The starting design is an antibody Fv that sits against a largely helical, acidic surface of the nucleoid-associated protein NGK_1136 from Neisseria gonorrhoeae. All structures and effects on binding described here are computed predictions, not laboratory measurements.

Target sequence: MFGKAGLGGLMKQAQQMQENMKKAQAKLAETEIEGEAGNGLVKITMTCAHEVRKIDISPDLIQEAADDKEMLEDLILAALKSARGKAEETANKTMGAFTQDLPPGVGDFFR

Starting design: VH: QITLKESGPTLVKPTQTLTLTCTFSGFSMRNPLSRVSWIRQPPGKALEWLALIDGDDNKYNNPSLKSRLTVTKDTSKNQVVLTMTNMDPVDTATYYCARMTFINVFKYWGQGTLVTVSS VL: DIQMTQSPSSLSTSVGDRVTITCRASQGISNQLAWYQQKPGKAPKLLIYEADNLASGVASRFSGSGSGTDFTFTISSLQPEDVATYFCQQAYSLPLTFGQGTKLEIK

A model of the two together, with the target as the first chain:
Amino acid sequence: MFGKAGLGGLMKQAQQMQENMKKAQAKLAETEIEGEAGNGLVKITMTCAHEVRKIDISPDLIQEAADDKEMLEDLILAALKSARGKAEETANKTMGAFTQDLPPGVGDFFR
Amino acid sequence: QITLKESGPTLVKPTQTLTLTCTFSGFSMRNPLSRVSWIRQPPGKALEWLALIDGDDNKYNNPSLKSRLTVTKDTSKNQVVLTMTNMDPVDTATYYCARMTFINVFKYWGQGTLVTVSS
Amino acid sequence: DIQMTQSPSSLSTSVGDRVTITCRASQGISNQLAWYQQKPGKAPKLLIYEADNLASGVASRFSGSGSGTDFTFTISSLQPEDVATYFCQQAYSLPLTFGQGTKLEIK
């Protein structure tokens, strides 16, 4: 168990860590990644908070979709899957960095 | 509702020329990006891709059979035609036509027609 | 031409089992690989495209993975209707080429 002076220092570090995590979350909400499918025929821009910002569909795919709507829908879903995976990977890397240098006992405070 | 169907002879003699017709609906070769392929499968063996034609009349034949294959289309009839010269018993196979997507896969196939090459 | 080699050539297993089939390309093909199911007397059915994308209307027990040269197809829990021959196909370059197939049977 920590003395009062040691506990007071740990509480200050935990508060600074909490503020830094809030800043990282806010940055992730504005960080964009791009998913794709069909070797670039569909591209989707998504934030690391999973907000879809842009869909870019190749004009050539639009012409094929006149005859095969399901293939267009499949490629859109595949591009969304790609974008979500990249957003999750980026978020995990960013948030994982905040927990690596915690002093002993501080990690339990964030649980 | 894309459909394709193969038609033509089911028996040919060695050295004869095979002509198969693919009749399709639900899409048009007026779209320059539409692509139709021919694919065959000998009994119990792997699929072999033969040729393609697109709506702009661009063509590609499998190099292993290049001089034997001709592919043509009749856009107004929704037909693609495969001609294969100098047939041999090893060419006995089920022949399919299929619509090729931009990502080079085949979602829509004809039912296939078995062509037997024997004396 | 890009050669596609499948393993195993045949497989016999029980309903509910996990099934794994592999496919190797003779050169890198990125994620440009498809998997097909073929039942006797029928045309192939597209199951998976771009290595890991499930085609519309295909059951979620089917999955794929891999990139480059080594690819894996998985059935998480084999059902009686899954008895068929399974093929991989490279979609990277012409001429398009197929694996020799894996015949899947139930014990």

Numbering is sequential along each chain, and residues without a chain label are the target's. In CDR-H3, heavy-chain F102 lies against L41, D60, L61 and E64, and heavy-chain I103 against G38, M71 and L75, while heavy-chain R99 and K107 form salt bridges with D68 and E70, respectively. CDR-H1 meets D60, Q63 and D67, and the region around CDR-L2 reaches G38, N39 and the helix from M71 to K81.

If heavy-chain G55S and F102G and light-chain Q32Y are engineered into this design, the target is predicted to find it a far tighter partner. The glycine gives up the phenylalanine's packing, while the tyrosine rests on and hydrogen-bonds to N39, which the glutamine did not steadily reach. The serine makes no stable contact. Relief of crowding in CDR-H3, the new N39 contact or both may be responsible. This candidate becomes the incumbent.

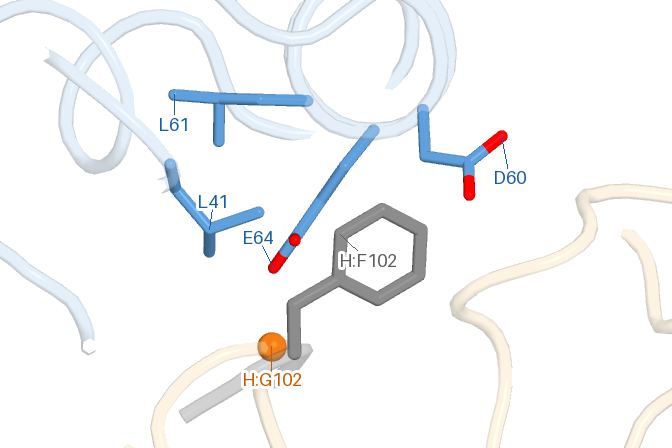
Heavy-chain F102G is shown with the old side chain in gray, the new in orange, and target L41, D60, L61 and E64 in blue. Throughout, dashed lines are the polar contacts of just the one model drawn; only those that persist from model to model count as bonds in the text.

Should heavy-chain K107A and light-chain E50F be made, recognition is expected to deteriorate sharply. The lysine bridges D68 and E70 in the incumbent, and the glutamate hydrogen-bonds to the G38 backbone. Neither nonpolar replacement can do likewise, but the candidate cannot be placed reliably, so the cause is uncertain.

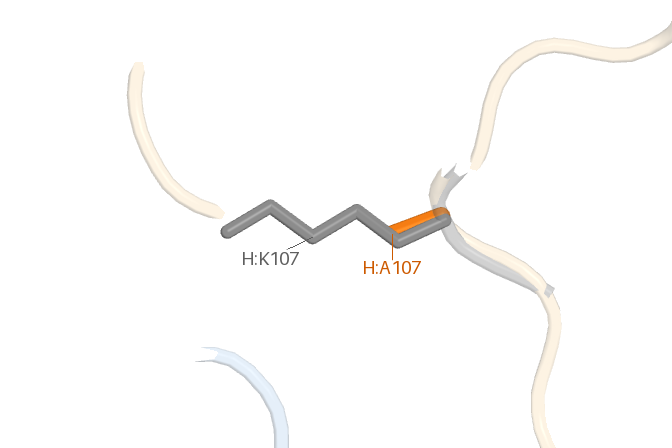
Heavy-chain K107A is shown with the old binder laid onto the new pose and no target residue near enough to draw.

The form with heavy-chain N31H and K107F is modelled to grip less tightly. The histidine keeps the hydrogen bond to the Q63 backbone and adds one to D67. However, the phenylalanine loses both salt bridges without finding another partner, and heavy-chain I103 leaves M71 and L75. These losses plausibly outweigh the gains.

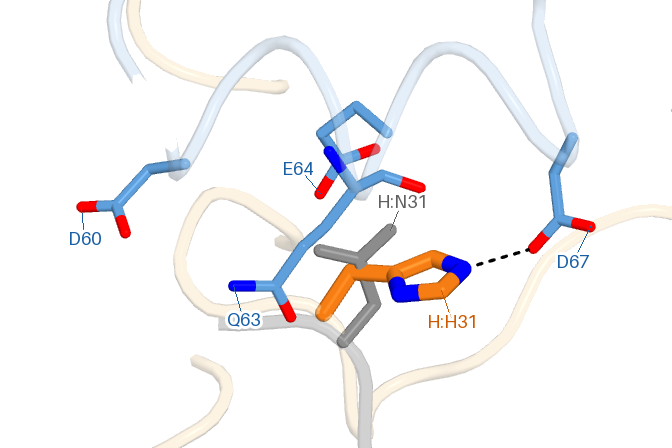
Heavy-chain N31H is shown with target D60, Q63, E64 and D67.

The candidate with heavy-chain G102H and light-chain Y32Q is a weaker predicted binder than the incumbent. The histidine packs against L41, which glycine only grazes, but heavy-chain I103 loses G38. The glutamine keeps the hydrogen bond to N39 without the ring's packing. Either renewed bulk in CDR-H3 or the missing ring could account for the decline.

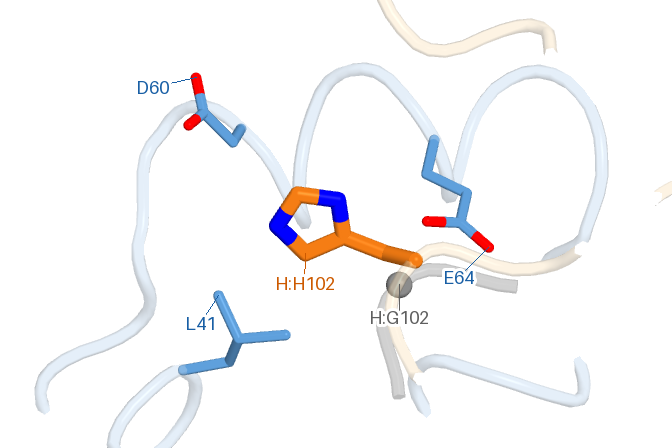
Heavy-chain G102H is shown with target L41, D60 and E64.

The candidate with heavy-chain F27H and P32Y is expected to bind less strongly. Histidine preserves the contact with D67, whereas tyrosine trades the proline's packing against D60 for contact with D67, including a hydrogen bond. Heavy-chain L33 also leaves E64. The rigid proline may hold CDR-H1 in a useful shape.

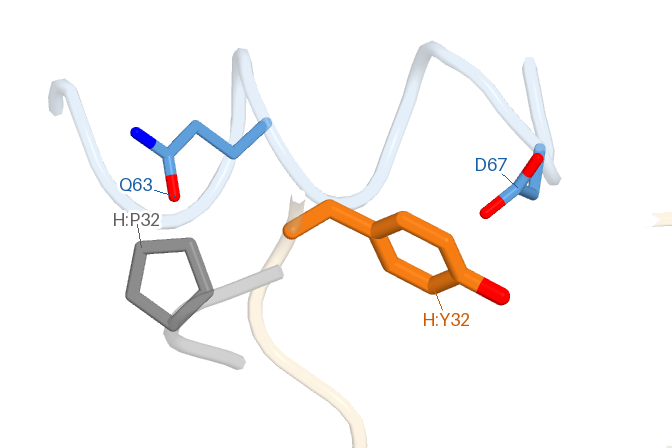
Heavy-chain P32Y is shown with target Q63 and D67, the old binder laid onto the new pose.

If heavy-chain F27N, S28G and R99L are introduced, the predicted result is a looser partner. Asparagine loses the ring's packing against D67, and glycine, like serine, only brushes that residue. Leucine removes a positive charge near E64, D67 and D68, which may matter even without close contact.

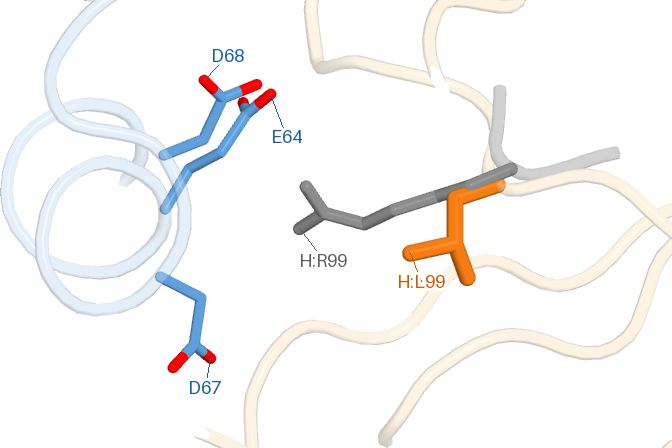
Heavy-chain R99L is shown with target E64, D67 and D68.

Should heavy-chain M29L and light-chain A55L be made, computed recognition improves, and both edits are carried forward. The contacts do not explain the gain: before and after, the heavy-chain position has no stable partner and the light-chain position only skims D74.

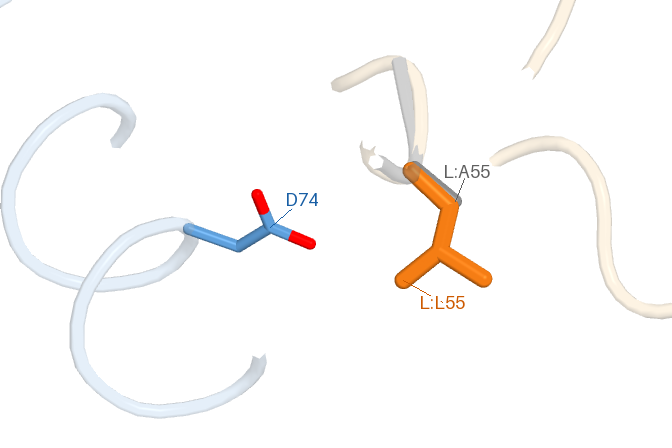
Light-chain A55L is shown with target D74.

The form with heavy-chain K107W and light-chain L55K is predicted to grip about as tightly, so the incumbent stays. Tryptophan exchanges the salt bridges to D68 and E70 for packing against M71, while the new lysine hardly reaches D74. The bridges thus seem replaceable, perhaps because hydrophobic contact or the relocated charge compensates.

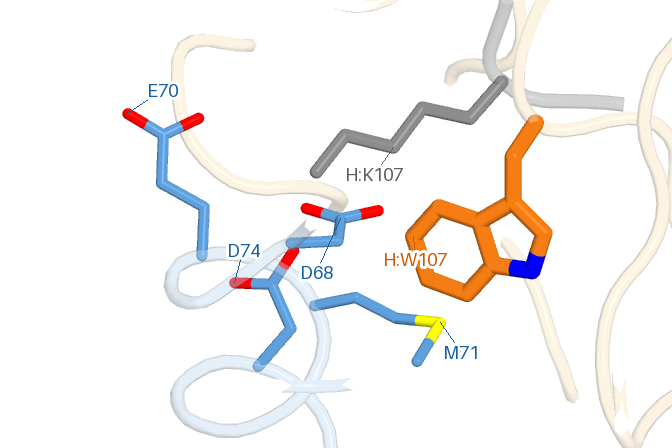
Heavy-chain K107W is shown with target D68, E70, M71 and D74.

The candidate with light-chain Y32N and L55P is little different from the incumbent in predicted binding and is not kept. Asparagine retains the hydrogen bond to N39 but not the packing, and proline remains marginal to D74. The ring appears dispensable here, hinting that the earlier loss with heavy-chain G102H owes more to the histidine.

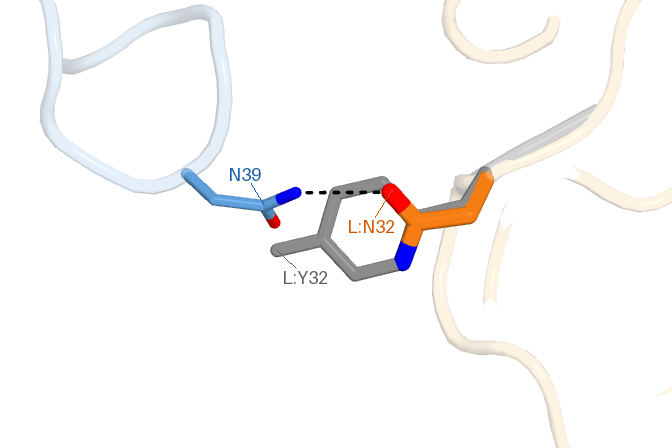
Light-chain Y32N is shown with target N39.

The candidate with heavy-chain G26P and S34A is expected to bind about as strongly and is set aside. Both positions lose a faint contact with D67. Heavy-chain L29 and R30 engage D67 as heavy-chain F27 and P32 disengage, suggesting an even exchange within CDR-H1.

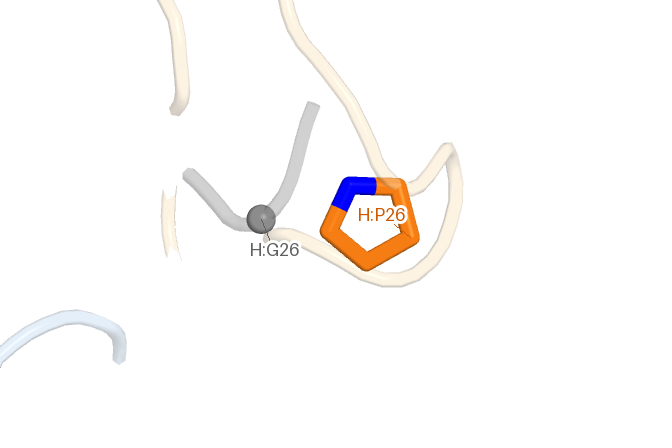
Heavy-chain G26P is shown with the old binder laid onto the new pose and no target residue in drawing range.

If heavy-chain N31K and light-chain Y49T are engineered in, the target is predicted to find a looser partner. Lysine turns a hydrogen bond with D67 into a salt bridge, but threonine loses the tyrosine's packing against M71, D74 and A78 and its bond to the D74 backbone. Uncovering this helix face seems the likelier cause.

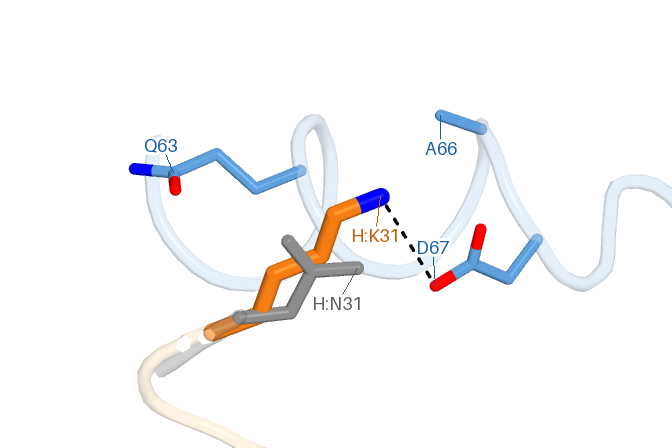
Heavy-chain N31K is shown with target Q63, A66 and D67.

Should heavy-chain R30T and N31G be made, recognition is expected to improve slightly, and this candidate becomes the incumbent. Neither arginine nor threonine steadily touches the target, and glycine gives up a hydrogen bond to D67, merely grazing Q63. The contacts offer no explanation, although glycine might let the loop settle more easily.

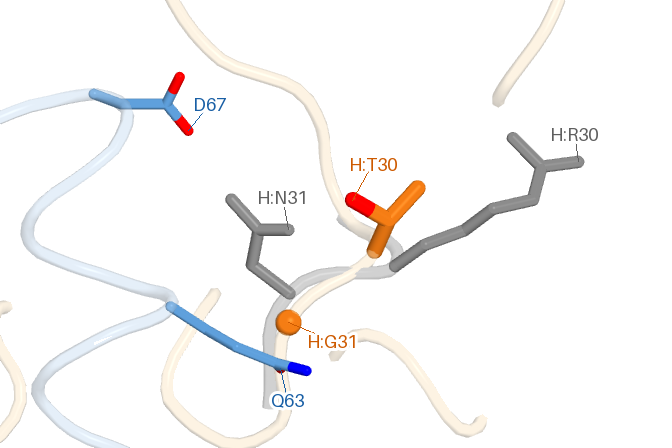
Heavy-chain N31G and R30T are shown with target Q63 and D67.

The form with heavy-chain F27D and L33H is modelled to grip less tightly. Aspartate replaces the ring against D67 with a like charge that scarcely touches it, and histidine loses the leucine's packing against L41 and D60. Heavy-chain P32 also detaches, and new bonds from neighbouring residues to D67 apparently fail to compensate.

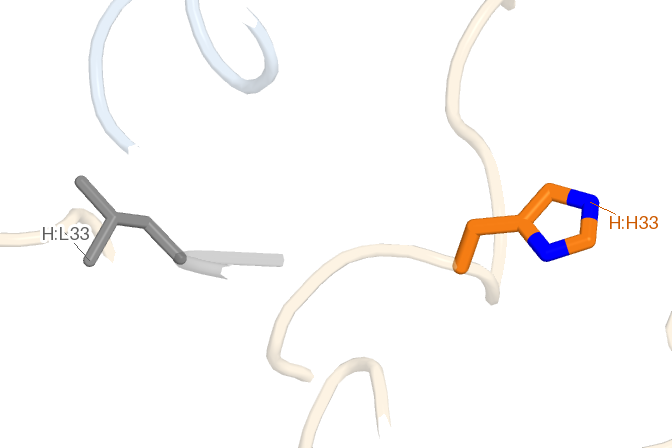
Heavy-chain L33H is shown with the old binder laid onto the new pose and no target residue close enough to include.

The candidate with heavy-chain M100L and light-chain L55I roughly matches the incumbent in predicted binding and is not adopted. The heavy-chain position stays out of contact, and isoleucine only brushes M71 and D74. Light-chain Y49 gains M71 and L75, perhaps offsetting heavy-chain I103 losing M71 and heavy-chain K107 losing E70.

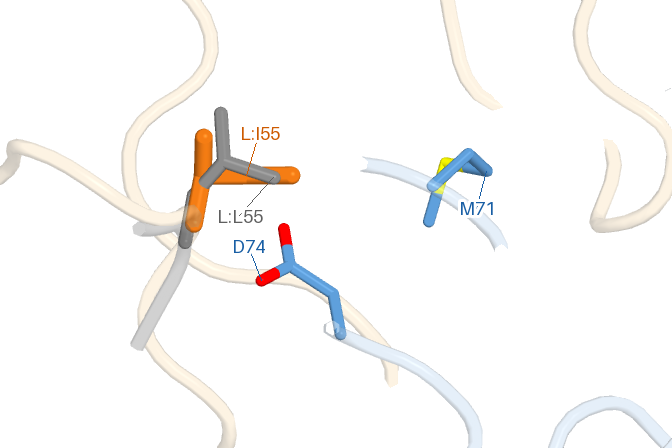
Light-chain L55I is shown with target M71 and D74.

The candidate with heavy-chain G26K and light-chain Y49W is expected to bind about as strongly, leaving the incumbent in place. Lysine stays peripheral to D67. Tryptophan loses the bond to the D74 backbone but covers M71 and L75 as well as D74 and A78. Set beside threonine, this suggests that a broad aromatic face is what suits the position.

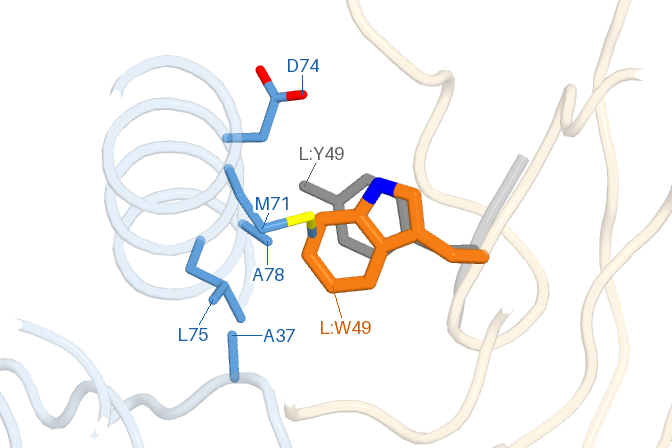
Light-chain Y49W is shown with target A37, M71, D74, L75 and A78.

If heavy-chain F27R and P32N are introduced, the computed result is a looser partner. Despite its complementary charge, arginine only grazes D67, where phenylalanine packed. Asparagine loses the proline's contacts with D60 and Q63, and heavy-chain L33 leaves L41 and D60, again consistent with proline shaping the loop.

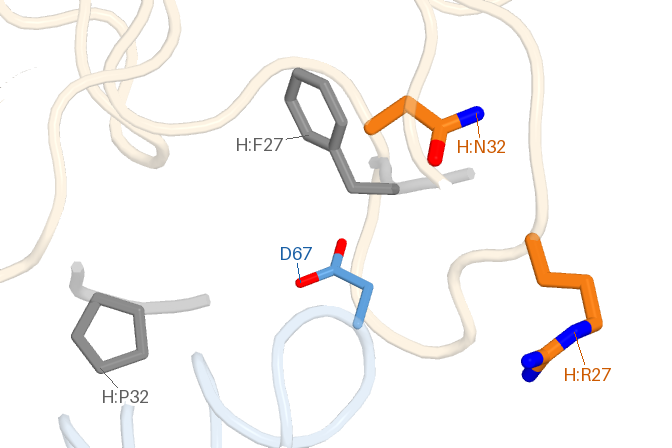
Heavy-chain P32N and F27R are shown with target D67, the old binder laid onto the new pose.

The best design carries heavy-chain M29L, R30T, N31G, G55S and F102G with light-chain Q32Y and A55L. It is predicted to bind far better than the start, and its interface is modelled with moderate confidence.

Final design: VH: QITLKESGPTLVKPTQTLTLTCTFSGFSLTGPLSRVSWIRQPPGKALEWLALIDSDDNKYNNPSLKSRLTVTKDTSKNQVVLTMTNMDPVDTATYYCARMTGINVFKYWGQGTLVTVSS VL: DIQMTQSPSSLSTSVGDRVTITCRASQGISNYLAWYQQKPGKAPKLLIYEADNLLSGVASRFSGSGSGTDFTFTISSLQPEDVATYFCQQAYSLPLTFGQGTKLEIK

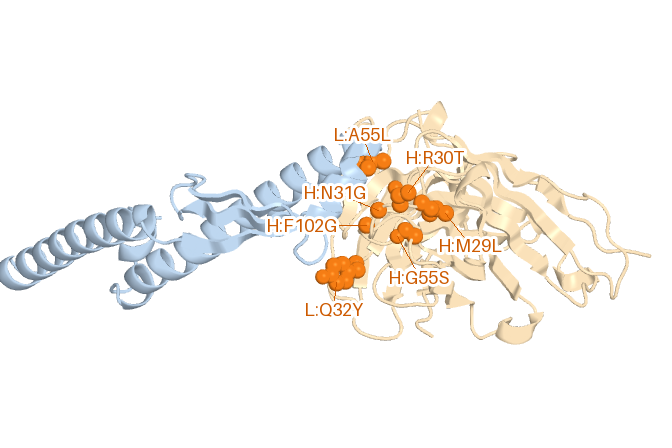
The whole final complex is shown with the target in pale blue, the binder in pale orange and side chains that differ from the start as orange spheres.

Because every candidate combines edits, preferences at single positions remain inferences. The predictions favor nonpolar cover for the helix bearing M71, L75 and A78, supplied by heavy-chain T101 and I103 and by tyrosine or tryptophan at light-chain 49. They also favor glycine at heavy-chain 102, a hydrogen-bonding partner for N39 at light-chain 32, and retention of heavy-chain F27, P32 and L33. Polar contacts complete the interface: heavy-chain K107 and Y108 at D68, and light-chain E50, D52 and S56 at G38, K81 and D74. The predictions disfavor bulk at heavy-chain 102, a small residue at light-chain 49, polar replacements for the packing residues of CDR-H1, and removal of heavy-chain K107 without compensation, especially together with light-chain E50.